The target is a PqqD family protein from Actinomycetes.

Target sequence: MYSLSKAITWNDVDDGAVILVHGTGEYLHIDSATCYAVQRLVNGSTLSQLIDELSKRYQEVTPEQLYSDYEDVLRILVGKGILEELQ

Starting minibinder sequence: SAYSYAGRSPLANIFAGPLPNRTAEDIAYAKGLPLSEGERERAQRRHEARYEAFLRAWRKARRLDPSDPDYERRYREIVAEFERAVRAIR

Predicted structure:
């Protein structure tokens, strides 16, 4: 579903990662939970599979809210050129 | 379990700061493309200074309370400070 763009630099930090986007020069920080989500999705998990796992960990949020939140984050990462959505 | 979603929302933890004033030399350095020794030294110095400026801004931003009525203003002030610091890098 997703691949990590080759046009970024990924630097692990204590609580996530700092990413430099080569084309824009933008830096952003993503937390450990987002790093995990990205790792799962680029390694072949679907968003539904990821949300099924996360919904078991969080008691205060519905699977629908999790799906919406992570879908929004993925749109941001694709829009910034960090992730590429595969067919 | 014990896990709380409020501290785990990915939207609340994304911080981004655009980098003004980048040159082709800076972009080539970031991509690992060939540069002369002088070009590499300049680009490396600028890259390290930008990265330090970003880390300082991010540390300030993560301490902000999203429920604060002034949250957006304080966030924009941190970003503006970051942009000024980056523009000052030679």
């Amino acid at each position: 579903m997703y691949s990590l763009s080759k046009a970024i630099t990924w630097n692990d930090v204590d609580d996530g990662a700092v990413i430099l986007v080569h084309g824009t020069g933008e830096y952003l920080h993503i937390d450990s939970a987002t790093c995990y989500a990205v790792q799962r999705l680029v390694n072949g998990s679907t968003l539904s599979q990821l949300i099924d796992e996360l919904s078991k960990r969080y008691q205060e949020v519905t699977p629908e809210q999790l799906y919406s939140d992570y879908e929004d984050v993925l749109r941001i990462l694709v829009g910034k050129g960090i992730l590429e959505e595969l067919q | 379990s014990a896990y709380s979603y409020a501290g785990r929302s990915p939207l609340a933890n994304i911080f981004a700061g655009p980098l003004p004033n980048r040159t082709a030399e800076d972009i080539a350095y970031a991509k690992g493309l060939p540069l002369s020794e002088g070009e590499r030294e300049r680009a490396q110095r600028r890259h390290e200074a930008r990265y330090e400026a970003f880390l300082r801004a991010w540390r300030k931003a993560r301490r902000l309370d999203p429920s604060d009525p002034d949250y957006e203003r304080r966030y924009r002030e941190i970003v503006a400070e970051f942009e000024r610091a980056v523009r000052a890098i030679r």

The structures and binding effects described here were all predicted by computation, and none was measured in an experiment.

The first variant, K31M in the binder's first helix, was predicted to be about as effective a binder as the starting design. Neither sequence could be placed on the target with confidence, so there were no contacts to compare between the charged lysine and the nonpolar methionine. The starting design remained the baseline, the best design so far on which each new substitution was made.

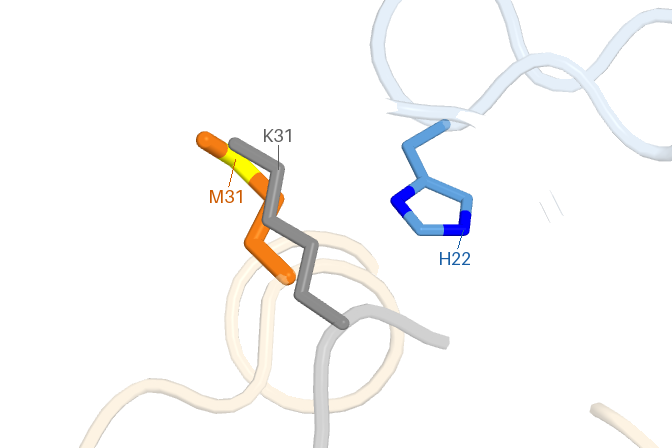
K31M beside target H22, with the old side chain in gray, the new one in orange and the target in blue. Throughout, dashed lines are the polar contacts of just the one model drawn; only those that persist from model to model count as bonds in the text.

The variant combining A30L in the first helix with R50L in the second was predicted to bind more avidly than the baseline. The binder now took up a defined position, with its L30 against target L20 and H22 and its L50 against target Y27. Leucine suits such aliphatic and aromatic partners, so burial of nonpolar surface was a plausible source of the gain, though neither substitution was tried alone. Both were carried forward.

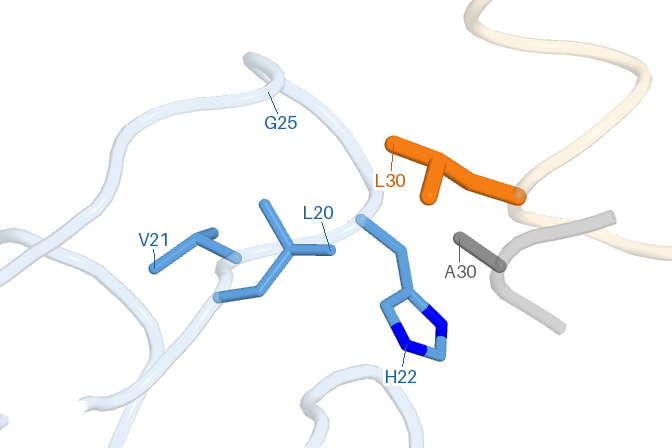
A30L with target L20, V21, H22 and G25.

Y5T, in a binder loop, made no real difference to predicted binding. The tyrosine had rested against target V61, L66 and D69 and hydrogen-bonded to D69, while the shorter threonine kept no consistent contact. Those interactions looked useful but apparently added little. The baseline kept Y5.

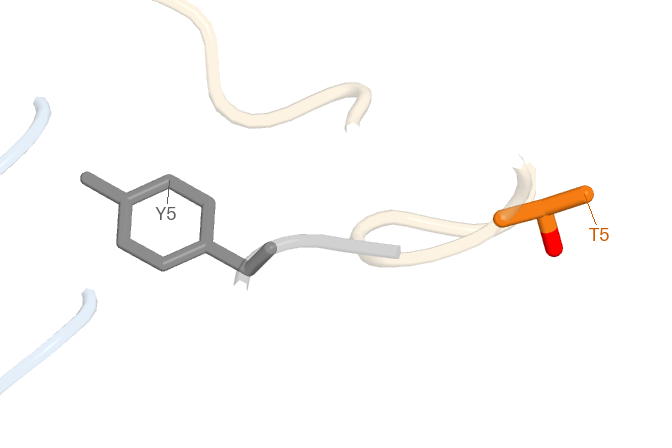
Y5T, with the old binder laid onto the new pose and no target residue near enough to draw.

L11F, further along that loop, gave a far weaker predicted binder. The leucine had fitted against D72, V73 and I76 on a target helix, and with phenylalanine the binder no longer had a reliable placement. Both side chains are hydrophobic, which suggests a problem of shape: a broad, rigid ring may not fit where a branched leucine does. L11 stayed.

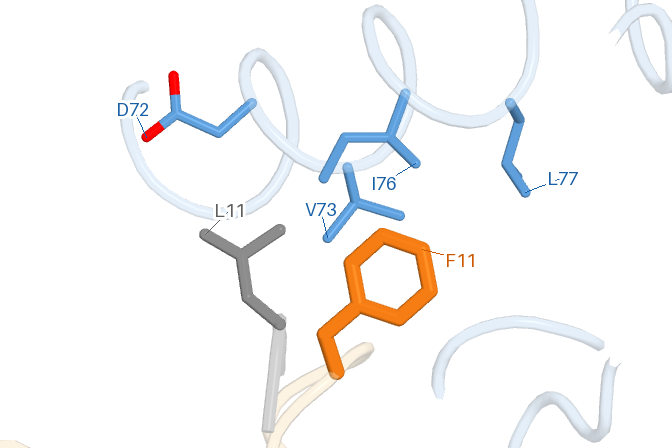
L11F with target D72, V73, I76 and L77.

The R22Y loop variant was expected to bind more tightly than the baseline. The arginine had touched target G25 and hydrogen-bonded to its backbone, whereas the tyrosine lay against both T24 and G25 of the target without that bond. Glycine leaves the backbone exposed, and a flat ring may cover such a surface better than a flexible, charged chain. R22Y joined the baseline.

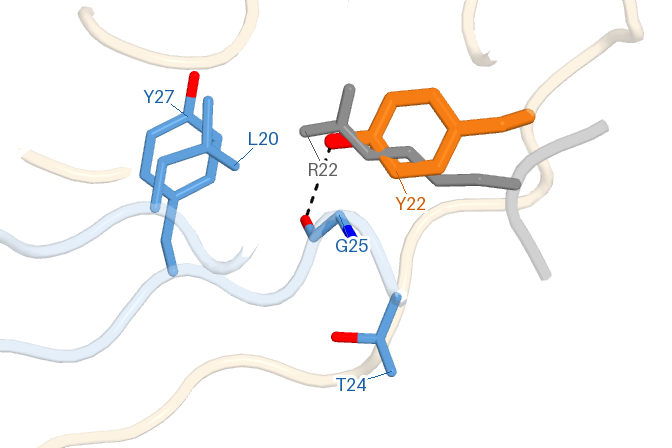
R22Y with target L20, T24, G25 and Y27.

Making Y51F and F54Y together in the second helix weakened predicted binding. Binder F51 kept the tyrosine's contacts with target N11, V18 and Y27 and added a backbone hydrogen bond to Y27. Binder Y54 still met target V18 and Y27, but traded packing against L28 and H29 for a hydrogen bond to the H29 backbone. Binder L50 also gained contact with target Y27.

The new hydrogen bonds may not have repaid the lost packing, or the cost of taking a hydroxyl out of water, although either substitution could have been responsible. Neither was kept.

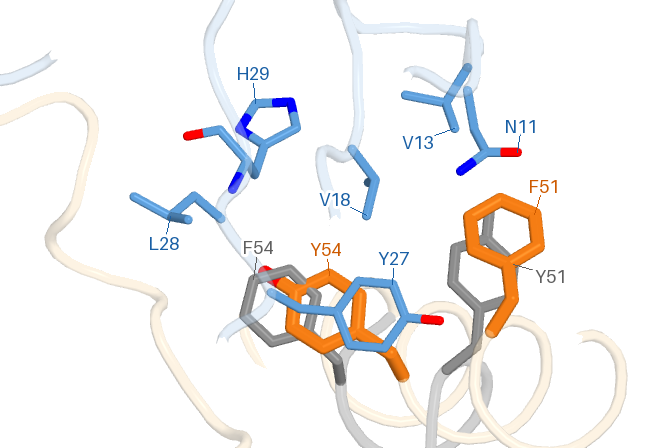
Y51F and F54Y with target N11, V13, V18, Y27, L28 and H29.

Pairing the loop substitution L19K with Y51M also gave a weaker modelled binder. Binder L19 had only grazed target T24 and G25, and the lysine settled against T24 and E26. At binder position 51, methionine held on to target N11 and V18 but lost Y27. Elsewhere, binder L50 and L55 picked up target Y27 and V18 respectively, while binder W58 lost target V13. Removing the aromatic ring at 51 may have hurt, but its effect could not be separated from the lysine's. Both substitutions were dropped.

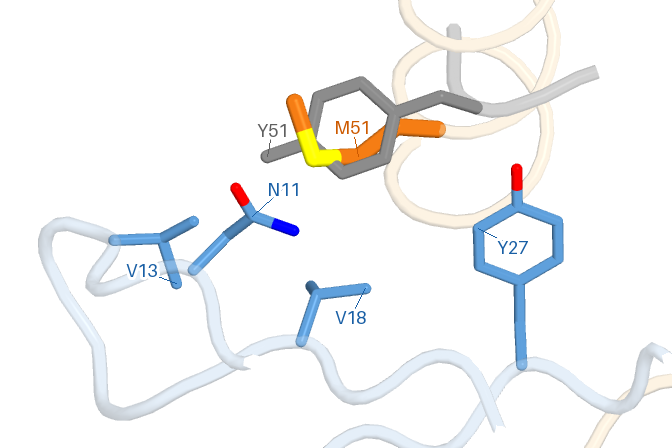
Y51M with target N11, V13, V18 and Y27.

The W58R variant was predicted to bind far less avidly than the baseline. From the second helix, the tryptophan had covered target V13, D15 and H29 and formed a hydrogen bond with H29. Arginine might seem a natural partner for the acidic D15, yet the complex became too uncertain to read contacts from. The broad indole ring probably provided a fit that charge could not replace, and W58 was retained.

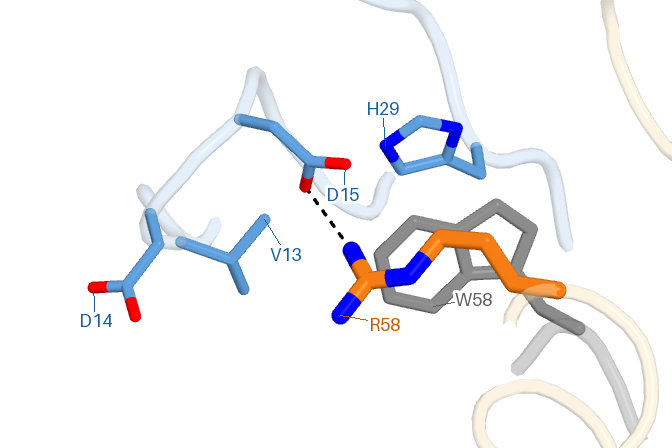
W58R with target V13, D14, D15 and H29.

G17L, in the binder's strand, made a far stronger binder in the predictions. The residue's own contact did not change, since glycine and leucine both formed a backbone-to-backbone hydrogen bond with target Y27. The differences lay around it: binder A16 gained packing against target L28, and binder L19 gained a backbone hydrogen bond with target G25. Binder I14 and W58 let go of target L28 and V13 respectively.

Glycine is very flexible and often a poor strand former, so leucine may have steadied the extended shape needed to pair with the target's strand. G17L became part of the baseline.

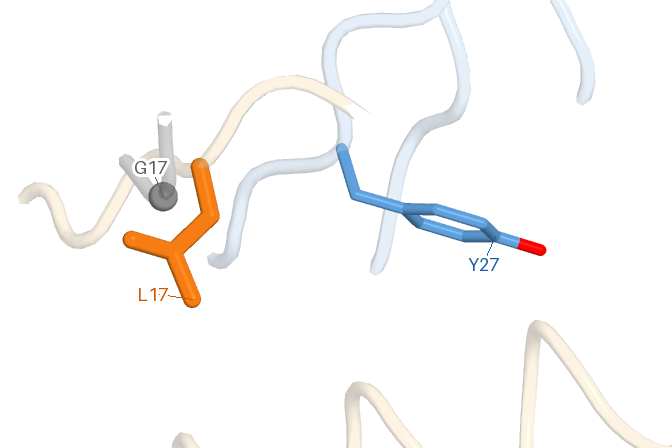
G17L beside target Y27.

On this new baseline, Y5M was computed to be an equally effective binder. Methionine gave up the tyrosine's packing against target Y58, V61, L66 and D69, along with the hydrogen bond to D69. Binder Y3 moved in, however, contacting target V61 and L66 and bonding to D69, which may have offset the loss. The substitution was not adopted.

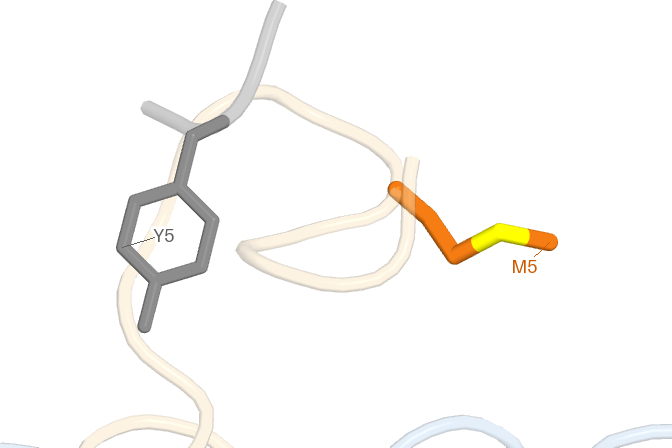
Y5M, with the old binder overlaid on the new pose and no target residue close enough to show.

The L50Y variant was expected to bind about as well as the baseline. Leucine by now only brushed target Y27, and the larger tyrosine did no more, suggesting that this position sat at the tolerant rim of the interface. Elsewhere, contact with target L66 passed from binder Y5 to Y3. L50 stayed in place.

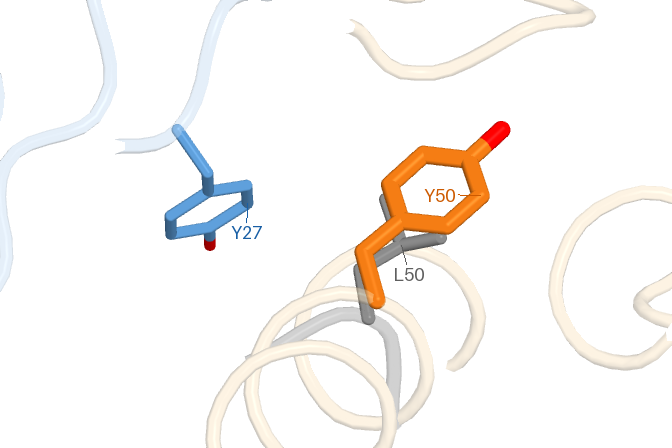
L50Y beside target Y27.

N13P, in the loop leading into the binder's strand, was essentially no different from the baseline in predicted binding. The asparagine had touched and hydrogen-bonded to target D31, and proline made no lasting contact. Binder I14 and W58 regained target L28 and V13 respectively, while binder L11 lost target D72. These shifts may have balanced out, or the hydrogen bond may have been worth little in competition with water. The baseline kept N13.

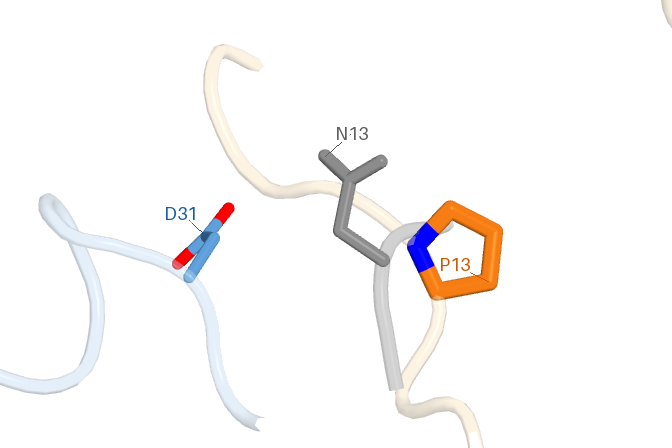
N13P beside target D31.

L17S produced a far weaker predicted binder. Serine preserved the backbone pairing with target Y27 and even added a hydrogen bond to that residue's backbone. But binder A16 came away from target E26 and L28, and binder Y5 from target L66. New contacts from binder Y3, I14 and L19, to target V61, L28 and T24 respectively, evidently did not compensate.

Like glycine, the small, polar serine may have supported the strand's bound shape less well than leucine, as both lacked the packing of binder A16 against target L28. L17 was retained.

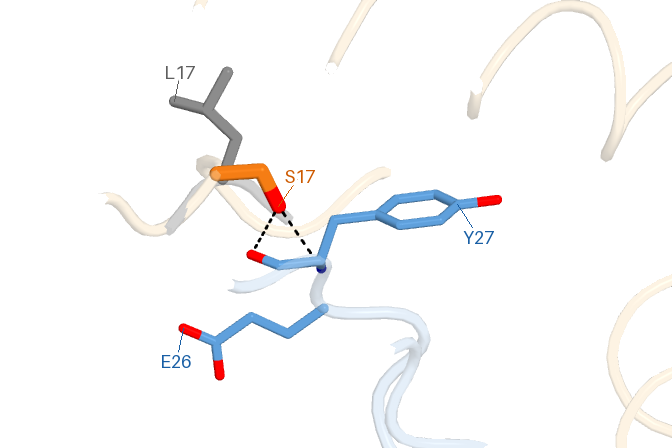
L17S with target E26 and Y27.

The Y5F variant was expected to bind about as avidly as the baseline. Without its hydroxyl, the ring lost the hydrogen bond to target D69 and no longer stayed against target Y58, V61, L66 or D69, while binder Y3 gained target V61. The hydroxyl seemed to hold the ring in place, yet threonine, methionine and phenylalanine all suggested that this placement was dispensable. The baseline was unchanged.

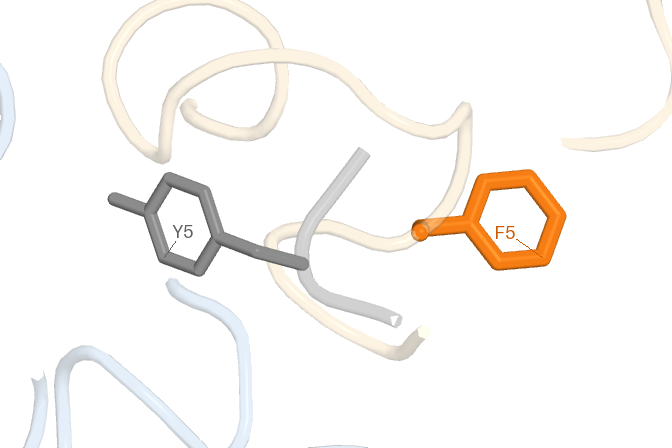
Y5F, with the old binder laid onto the new pose and no target residue within drawing range.

Y22I together with L30A made a weaker binder than the baseline in the predictions. Binder Y22 had by now spread across target H22, T24 and G25 and hydrogen-bonded to the H22 backbone, whereas isoleucine reached only G25. Alanine at binder position 30 kept target H22 but lost L20. Binder K31 gained contact with target H22, and binder Y5 lost target V61, L66 and its bond to D69. Both smaller side chains covered less of the same target region, a plausible cause of the decline, though their shares were unknown. Neither was carried forward.

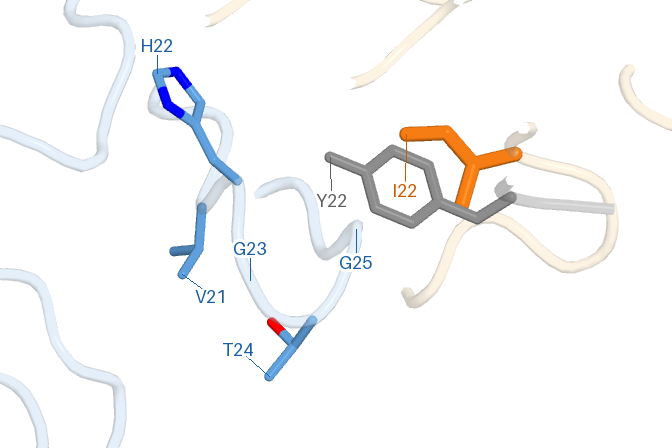
Y22I with target V21, H22, G23, T24 and G25.

L19I was modelled as an equally effective binder. Isoleucine reproduced the leucine's backbone hydrogen bond with target G25 and its packing against target G25 and Y27. Moving the branch point of the side chain apparently mattered little here, and L19 stayed.

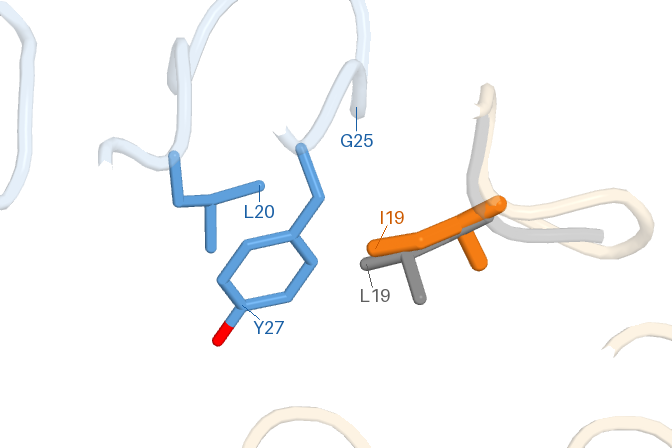
L19I with target L20, G25 and Y27.

The variant carrying Y3K and F54M was predicted to bind far less avidly than the baseline. Binder Y3 had only skimmed target R57, Y58 and E60, and lysine made similarly faint contact with R57 and Y58. Binder F54 had spanned target V18, Y27, L28 and H29, of which methionine retained only Y27. Binder Y5, F15 and W58 gained contacts with target E60, H29 and V13 respectively. The lost aromatic packing looked the likelier cause, but a lysine near the positively charged target R57 could also have contributed. Both substitutions were discarded.

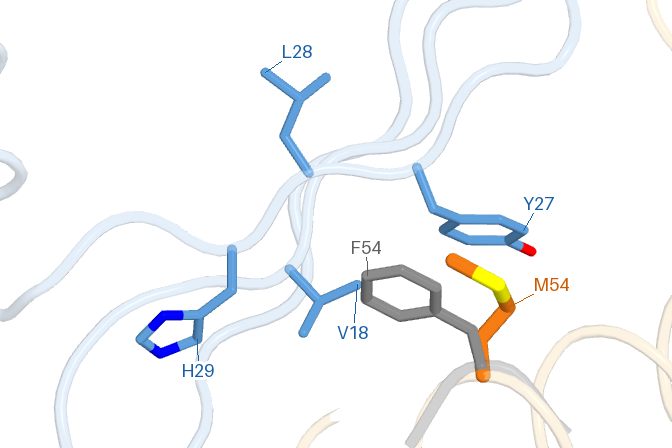
F54M with target V18, Y27, L28 and H29.

The best design overall was therefore the baseline established by G17L, which also carried R22Y, A30L and R50L. It was predicted to bind far better than the starting design, with a confidently modelled interface.

Final sequence: SAYSYAGRSPLANIFALPLPNYTAEDIAYLKGLPLSEGERERAQRRHEALYEAFLRAWRKARRLDPSDPDYERRYREIVAEFERAVRAIR

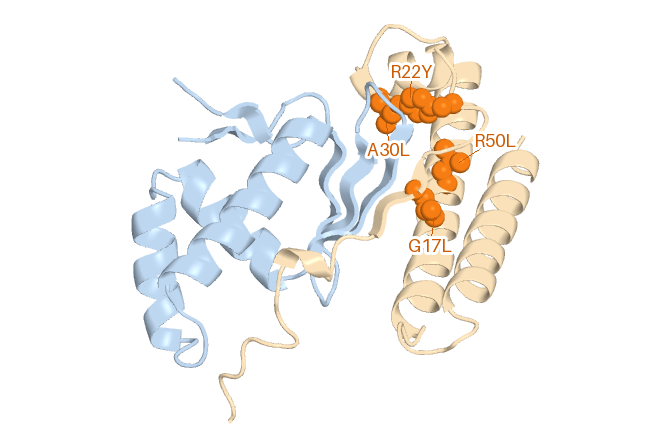
The whole final complex, with the target in pale blue, the binder in pale orange and the side chains that differ from the start as orange spheres.

Against this target, the predictions favor a binder that pairs backbone to backbone, through binder positions 15, 17 and 19, with target H29, Y27 and G25. Leucine at 17 was strongly preferred to glycine or serine, while leucine and isoleucine served equally at 19. Around that strand, they favor nonpolar and aromatic cover: tyrosine at binder position 22 over target H22, T24 and G25, and leucine at 30 against target L20. The second helix did best with its Y51, F54 and W58 lying across the target surface that includes V18, Y27 and H29, though the evidence for binder positions 30, 51 and 54 came only from paired substitutions. Binder position 11 favored leucine against the target helix around V73.

The changes to avoid, by these predictions, are phenylalanine at binder position 11, arginine at 58 and serine at 17, and more generally giving up packing in exchange for an extra hydrogen bond. Binder positions 5, 13 and 50 tolerated the single substitutions tried, so a contact seen in a model was not always one that predicted binding depended on.